An isoleucine on one of the target's helices lies at the middle of this binding site, with other nonpolar side chains around it and lysines and asparagines along the rim. The target is a macro domain-containing protein from Eubacteriales, possibly just one domain of it, and the binder is a 68-residue helical minibinder. All structures and outcomes here come from computational prediction, not measurement, and real binding may differ.

Target sequence: MIHFTTGNLLNSSAEYLVNAVNCEGIMGKGLAYQFKLKFPKMYEDYRRACKNGTLTIGKLHCYKENNKTIINFPTKDKWTQKSDIKYIITGLNKLVELTKILNIKNIAIPALCCGNGGLNWKIIKLVIINKLTPLKNHIDIFVYEPFC

Starting binder sequence: NDDDDLSEEERRERVAAFKQQVIGLDDAAARELFDIASGVVSRRMRRRLRRAYREGVRIGRRRRRAAQ

That central isoleucine is the target's Ile123. In the starting design, the binder's first helix sets Ala17 and Phe18 against it, while Gln21 and the loop residue Leu25 cover the target's Ile85. The binder's second helix crosses the site, from Ala29 at the target's Lys86, through Leu33 and Ile36, to Val40 at the target's Leu126 and Ile129. Each round makes one or more replacements in the binder and is compared with the working design, meaning the best one so far.

Round 1 tries D2A, which ranks worse. Asp2, in the binder's N-terminal loop, rests against the target's Leu126, whereas alanine only grazes Leu126 and Ile129. A salt bridge appears between the binder's Glu13 and the target's Lys122, but it apparently does not make up for the thinner packing. The starting design stays in place.

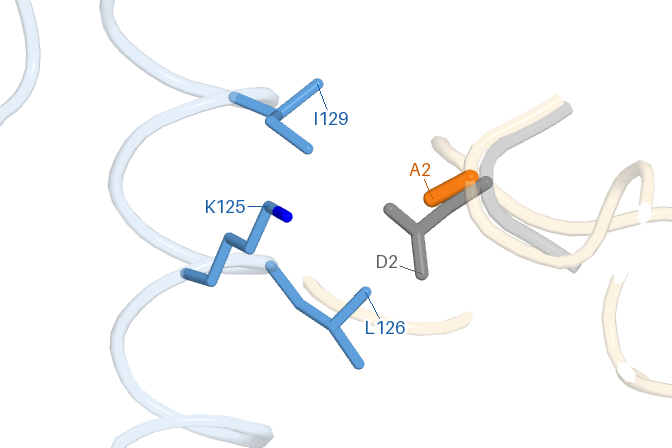
D2A beside the target's Lys125, Leu126 and Ile129, with the old side chain in gray, the new one in orange and target residues in blue. Throughout, dashed lines are the polar contacts of just the one model drawn; the discussion ignores those that don't recur across predictions.

In round 2, A17K brings a large predicted loss. Ala17 of the first helix sits against the target's Asn120 and Ile123, and with lysine there the binder has no reliable placement. A long side chain probably lacks room, and its positive charge would also lie near the target's Lys122.

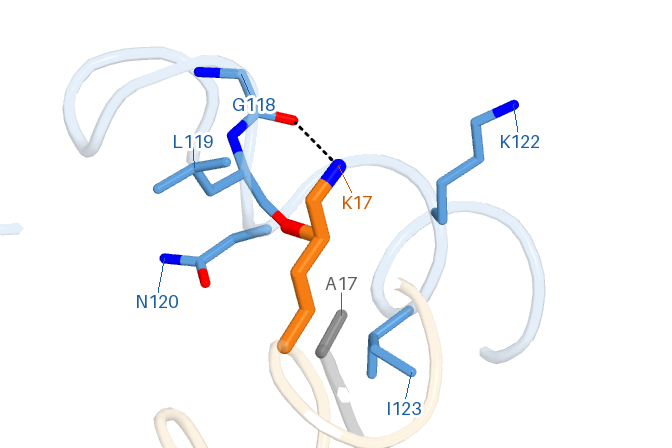
A17K with the target's Leu119, Asn120, Lys122 and Ile123.

Round 3 pairs Q21M with L33V and ranks far worse. Gln21 leans on the target's Ile85, and Leu33 spans Ile85 and Ile123, but the variant yields no trustworthy complex. Valine may be too short to bridge the isoleucines, and methionine gives up a polar amide. The blame cannot be divided between them.

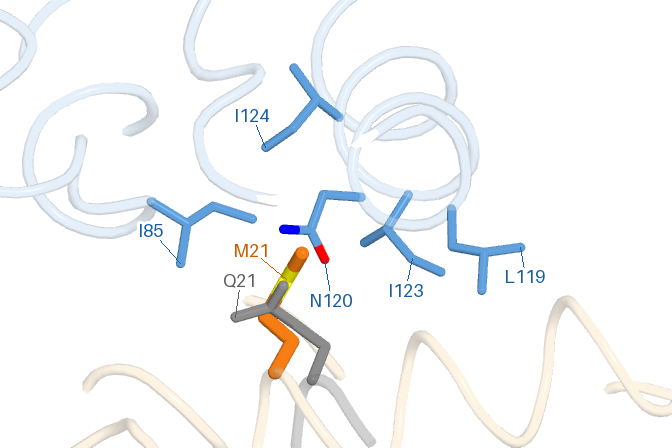
Q21M with the target's Ile85, Leu119, Asn120 and Ile123.

L33W and I36L, combined in round 4, are expected to hurt badly. Both lie on the second helix, where Ile36 contacts the target's Ile89, Val127 and Asn130 and makes a backbone hydrogen bond to Asn130. The binding position becomes uncertain even though both new residues are hydrophobic. This suggests that shape matters here, whether the trouble is tryptophan's bulk, leucine's different branching or both.

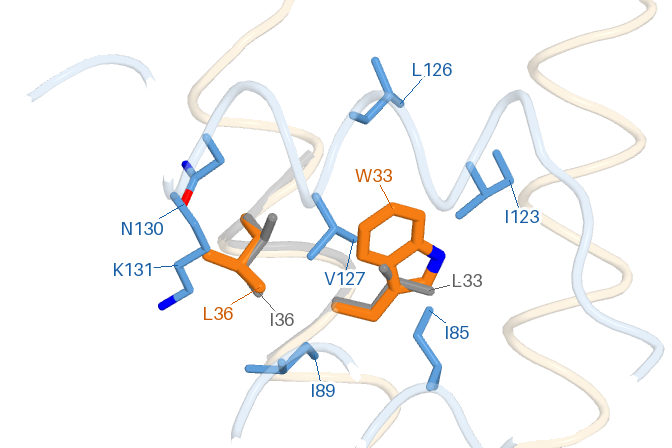
L33W and I36L, overlaid on the earlier design's pose, with the target's Ile85, Ile89, Ile123, Val127 and Asn130.

Round 5 makes Q21L and I36Q, for a large predicted loss. The pair removes a polar group beside the target's Ile85 and introduces one against Ile89 and Val127, and no dependable arrangement emerges. An amide seems a poor partner for those nonpolar residues, although the change at position 21 could be just as responsible.

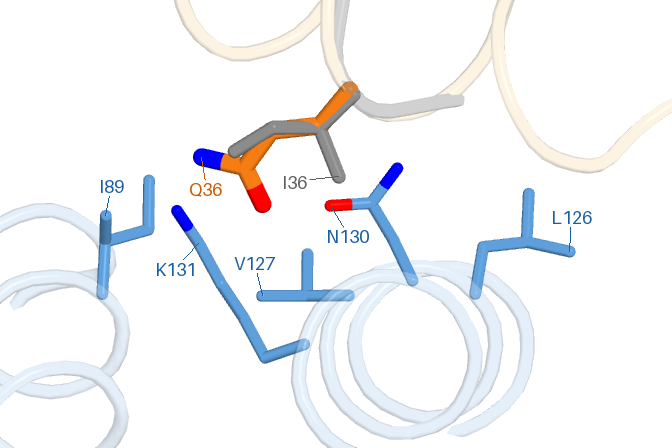
I36Q, overlaid on the earlier design's pose, with the target's Ile89, Val127, Asn130 and Lys131.

R11K, in round 6, ranks worse. Neither arginine nor lysine at this position in the first helix keeps a lasting contact with the target, and the charge is the same. The contacts offer no explanation for the result.

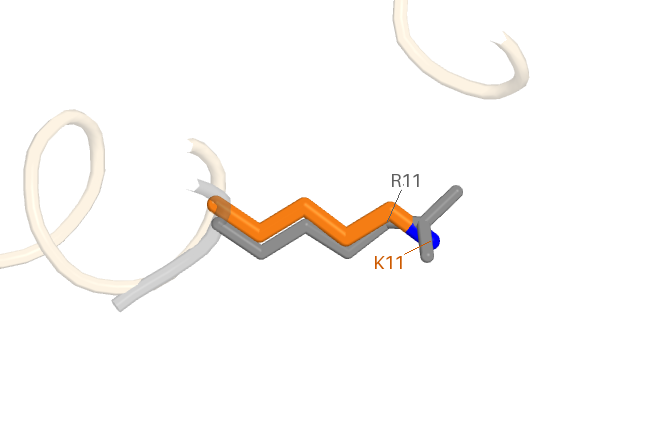
R11K, with no target residue near enough to be drawn.

Round 7 tests Q21R, which is expected to reduce affinity sharply. Glutamine fits against the target's Ile85, while arginine leaves the binder without a settled position. Its longer, charged side chain may be hard to accommodate there. Methionine and leucine also fared poorly, albeit with other replacements alongside, so the size and neutral amide of glutamine may both count.

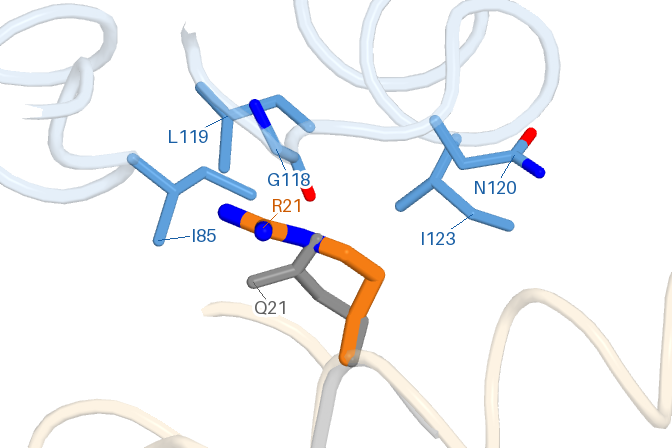
Q21R, overlaid on the earlier design's pose, with the target's Ile85, Leu119, Asn120 and Ile123.

With V40K in round 8, the design ranks far worse. Val40, late in the second helix, nestles among the target's Leu126, Ile129 and Asn130. The lysine variant cannot be placed with confidence, plausibly because a compact hydrophobic group gives way to a flexible, charged one that is costly to shield from water.

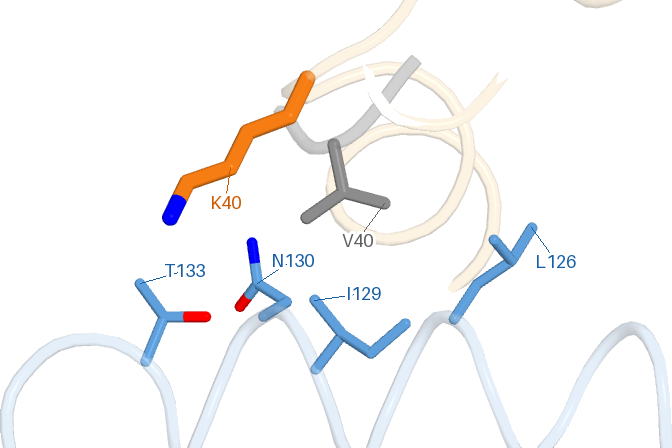
V40K, overlaid on the earlier design's pose, with the target's Leu126, Ile129, Asn130 and Thr133.

Round 9 joins A17W to D26T, and the predicted loss is large. Tryptophan puts a big ring where alanine meets the target's Asn120 and Ile123. Threonine removes the charge with which the binder's loop residue Asp26 forms a salt bridge to the target's Lys86. No convincing complex results. Crowding at position 17 would agree with round 2, but the lost charge may also contribute.

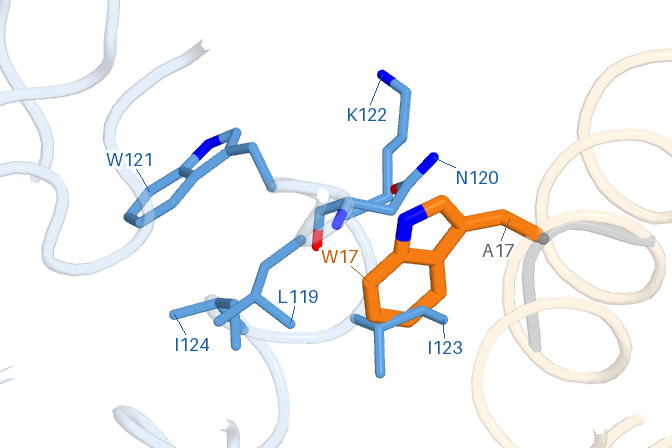
A17W, overlaid on the earlier design's pose, with the target's Asn120, Trp121, Lys122 and Ile123.

E32M, the replacement in round 10, is expected to hurt a great deal. Glu32 of the second helix lies against the target's Ile89, which might seem to invite methionine, yet the docking becomes unreliable. One possibility is that glutamate's negative charge suits the lysine-bearing rim, although it makes no steady salt bridge there.

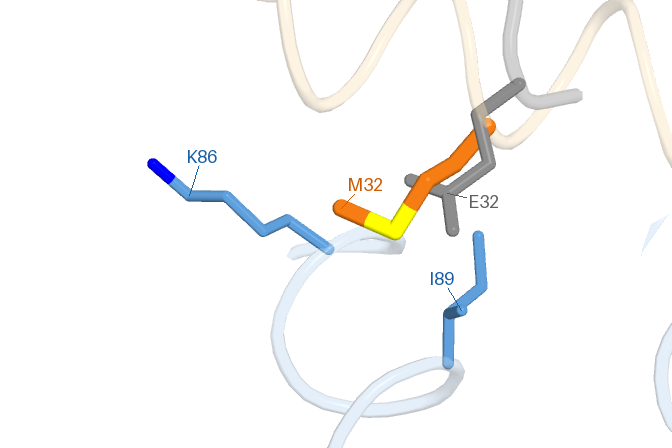
E32M with the target's Lys86 and Ile89.

Round 11 tries S38A, a predicted gain. Position 38 is in the second helix and has no sustained contact with the target as either serine or alanine. Alanine favors helix formation more than serine does, so it may steady the segment that presents Ile36 and Val40. S38A enters the working design.

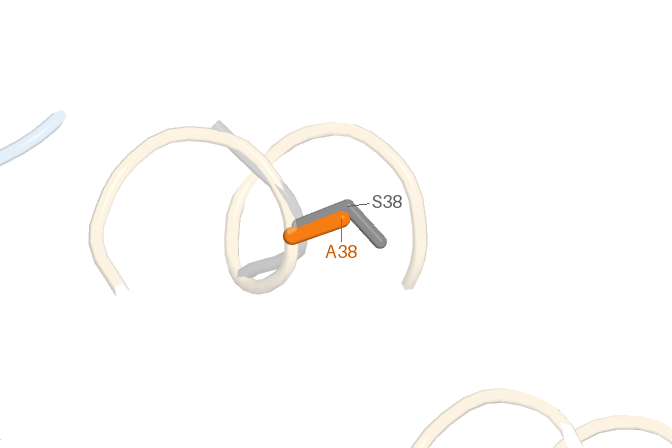
S38A, with no target residue within drawing range.

In round 12, R43P ranks far worse. Neither residue at this position in the third helix engages the target, but contacts vanish elsewhere: the binder's Asp2 leaves the target's Leu126 and Ile129, and the binder's Arg14 leaves Leu126. Proline restricts the backbone and lacks an amide hydrogen, so it may alter how the binder's helices sit together.

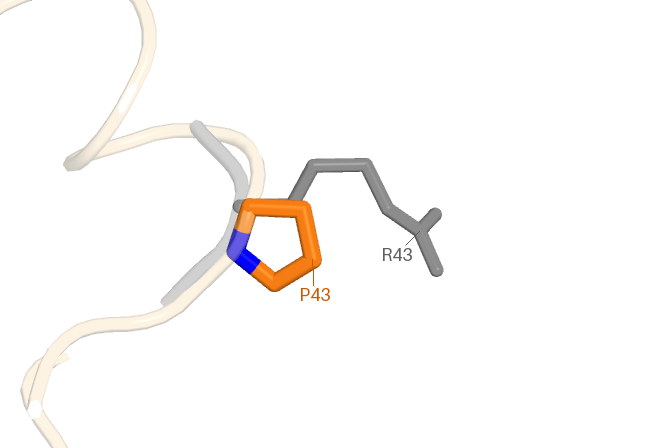
R43P, shown without target residues because none is close.

Round 13 makes Y53L, which is expected to reduce affinity greatly. This position in the third helix stays clear of the target before and after, so interface contacts do not account for the loss. The aromatic ring may support the binder's own fold, though that is conjecture.

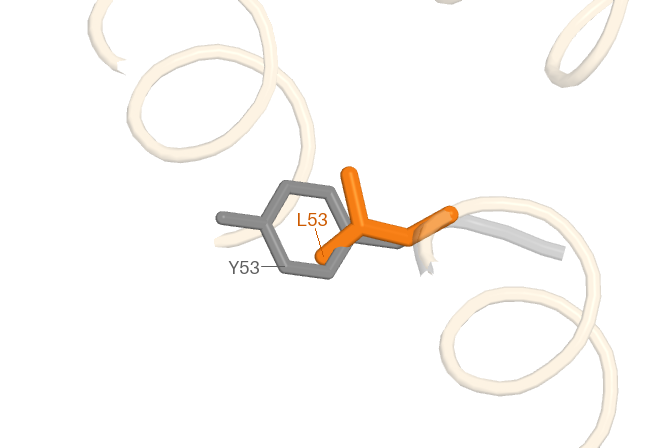
Y53L, with no target residue close enough to appear.

G24K and A28E together leave the ranking about the same in round 14. They sit at the end of the first helix and near the start of the second, and neither position holds a contact with the target in either version. The new charges seem to be tolerated as a pair, but they are not carried forward.

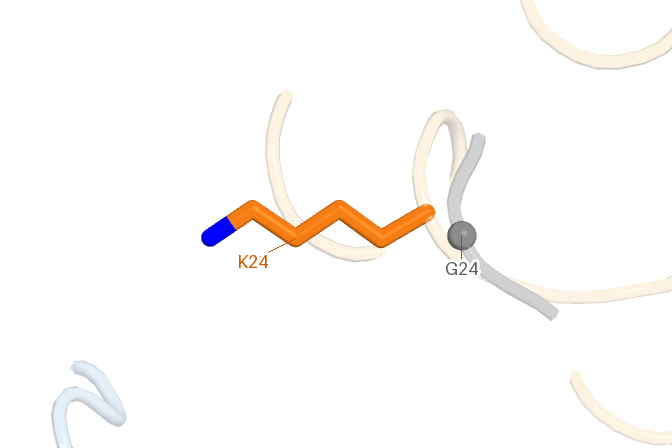
G24K, with no target residue near enough to show.

Round 15 tests I36D, a large predicted loss. In the working design, Ile36 reaches the target's Ile89, Val127, Asn130 and Lys131. With aspartate, the binder's position is no longer well defined. The chance to pair with Lys131 apparently cannot offset a charge placed against nonpolar side chains. The paired trials of leucine and glutamine are also consistent with a need for isoleucine's particular fit.

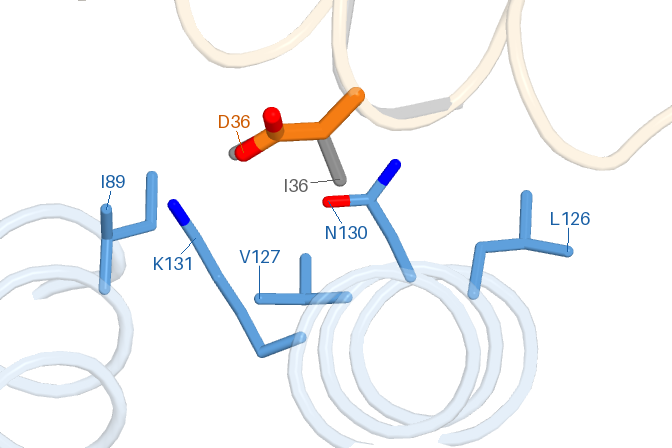
I36D, overlaid on the earlier design's pose, with the target's Ile89, Val127, Asn130 and Lys131.

L25R is expected to hurt severely in round 16. From the loop between the first two helices, Leu25 covers the target's Ile85, and the arginine variant finds no credible binding position. It likely sacrifices that hydrophobic cover while bringing a positive charge close to the target's Lys86.

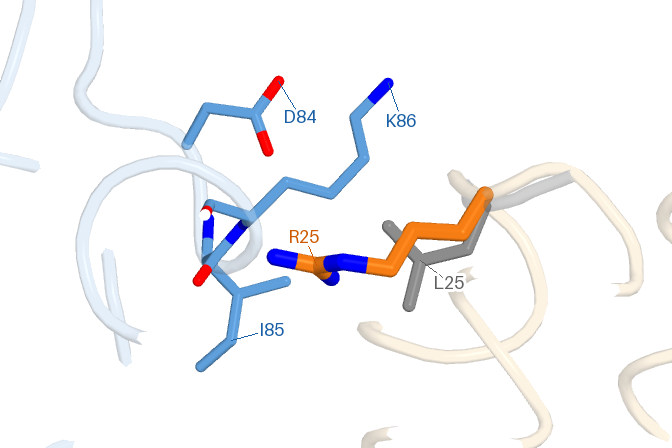
L25R, overlaid on the earlier design's pose, with the target's Asp84, Ile85 and Lys86.

Round 17 combines R14I and R62A, and the pair ranks better. In the first helix, Arg14 lies on the target's Leu126, whereas Ile14 settles against Lys122. Position 62, in the third helix, is away from the interface in both forms. Meanwhile the binder's Asp2 lets go of the target's Leu126 and Ile129, and the binder's Phe18 comes off Ile123.

Isoleucine may suit the hydrocarbon stem of Lys122, and removing arginines may ease repulsion from the target's lysines. Neither replacement is tested alone, so the credit is shared, and both join the working design.

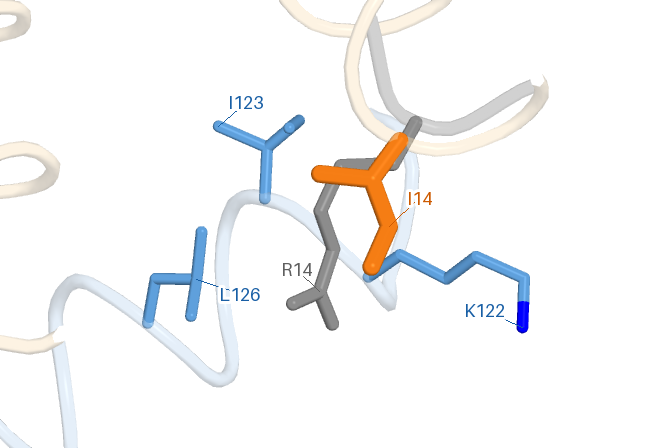
R14I with the target's Lys122, Ile123 and Leu126.

A17L, in round 18, ranks far worse. Leucine keeps alanine's contacts with the target's Asn120 and Ile123 and also reaches Lys122. The binder's Glu13 gains a salt bridge to Lys122, while its Val41 loses contact with the target's Leu126. The added bulk may shift the binder at the expense of packing elsewhere. Like the lysine and tryptophan results, this points to limited room at position 17.

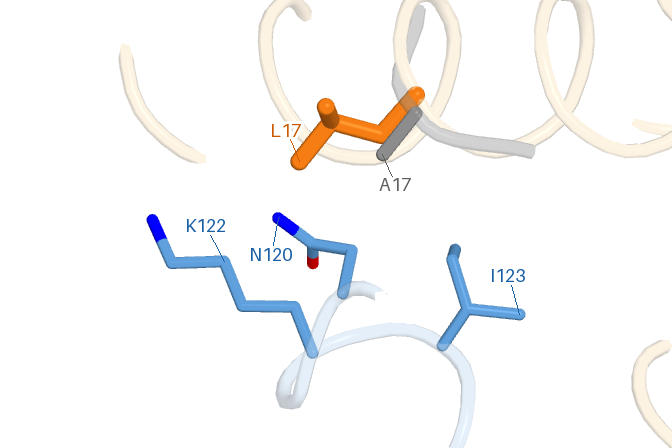
A17L with the target's Asn120, Lys122 and Ile123.

Round 19 returns to D2A, and this time it is expected to help. Asp2 has no stable target contact in the current working design. Ala2 brushes the target's Leu126 and Ile129, and the binder's Val41 slips off Leu126. Such light contact explains little by itself. The likely difference from round 1 is that aspartate had packing to lose then and has none now, so the same replacement can cut either way. D2A is kept.

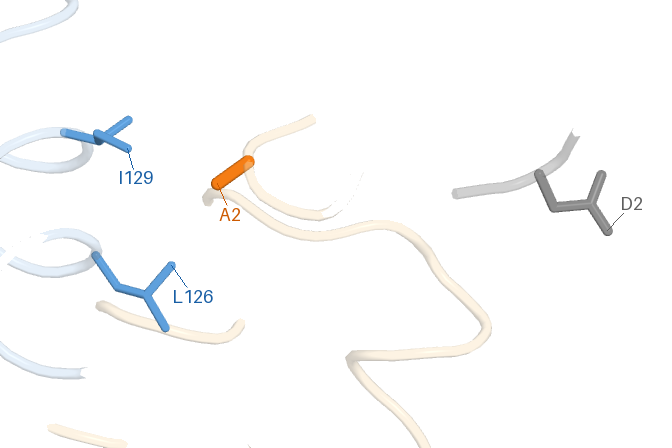
D2A with the target's Leu126 and Ile129, the old binder being overlaid on the new pose.

The best design overall carries D2A, R14I, S38A and R62A. It ranks far better than the starting design, and its interface is predicted with confidence.

Final binder sequence: NADDDLSEEERREIVAAFKQQVIGLDDAAARELFDIAAGVVSRRMRRRLRRAYREGVRIGRARRRAAQ

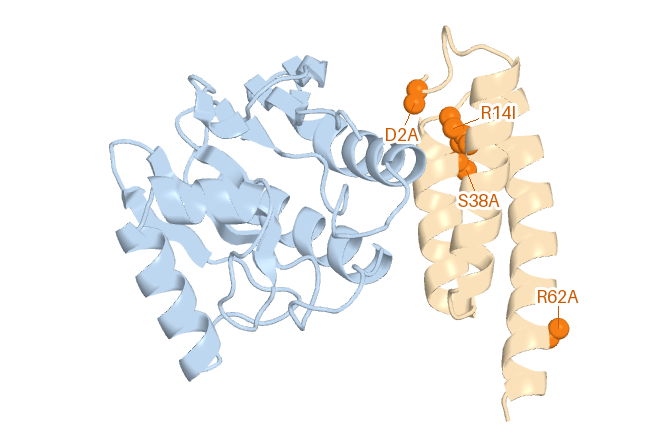
The whole final complex, with the target in pale blue, the binder in pale orange and the side chains that differ from the start as orange spheres.

The predictions favor a binder that covers this target's nonpolar residues with closely fitting side chains. On the second helix, that means Leu33 against the target's Ile123, Ile36 against Ile89, Val127, Asn130 and Lys131, and Val40 against Leu126, Ile129 and Asn130. Ile36 retains its backbone hydrogen bond to Asn130. The case for Leu33 is less direct, since it is only ever changed in pairs.

At the target's Ile85, the preferred partners are the binder's neutral Gln21 and hydrophobic Leu25, with Ala29 nearby on Lys86. Position 17 is best kept as small as alanine where it meets the target's Asn120 and Ile123. At the rim, the target's Lys122 takes packing from the binder's Ile14 and a salt bridge from Glu13, although that bridge also appears in variants that rank worse and is no guarantee of a gain.

The modelled results argue against positive charges at binder positions 21, 25 and 40, aspartate at 36, bulk at 17 and proline at 43. They also favor keeping Glu32, Arg11 and Tyr53, though none has a steady target contact in the final complex. Alanine is favored at 38, and at position 2 only in the later design, where aspartate no longer rests on the target.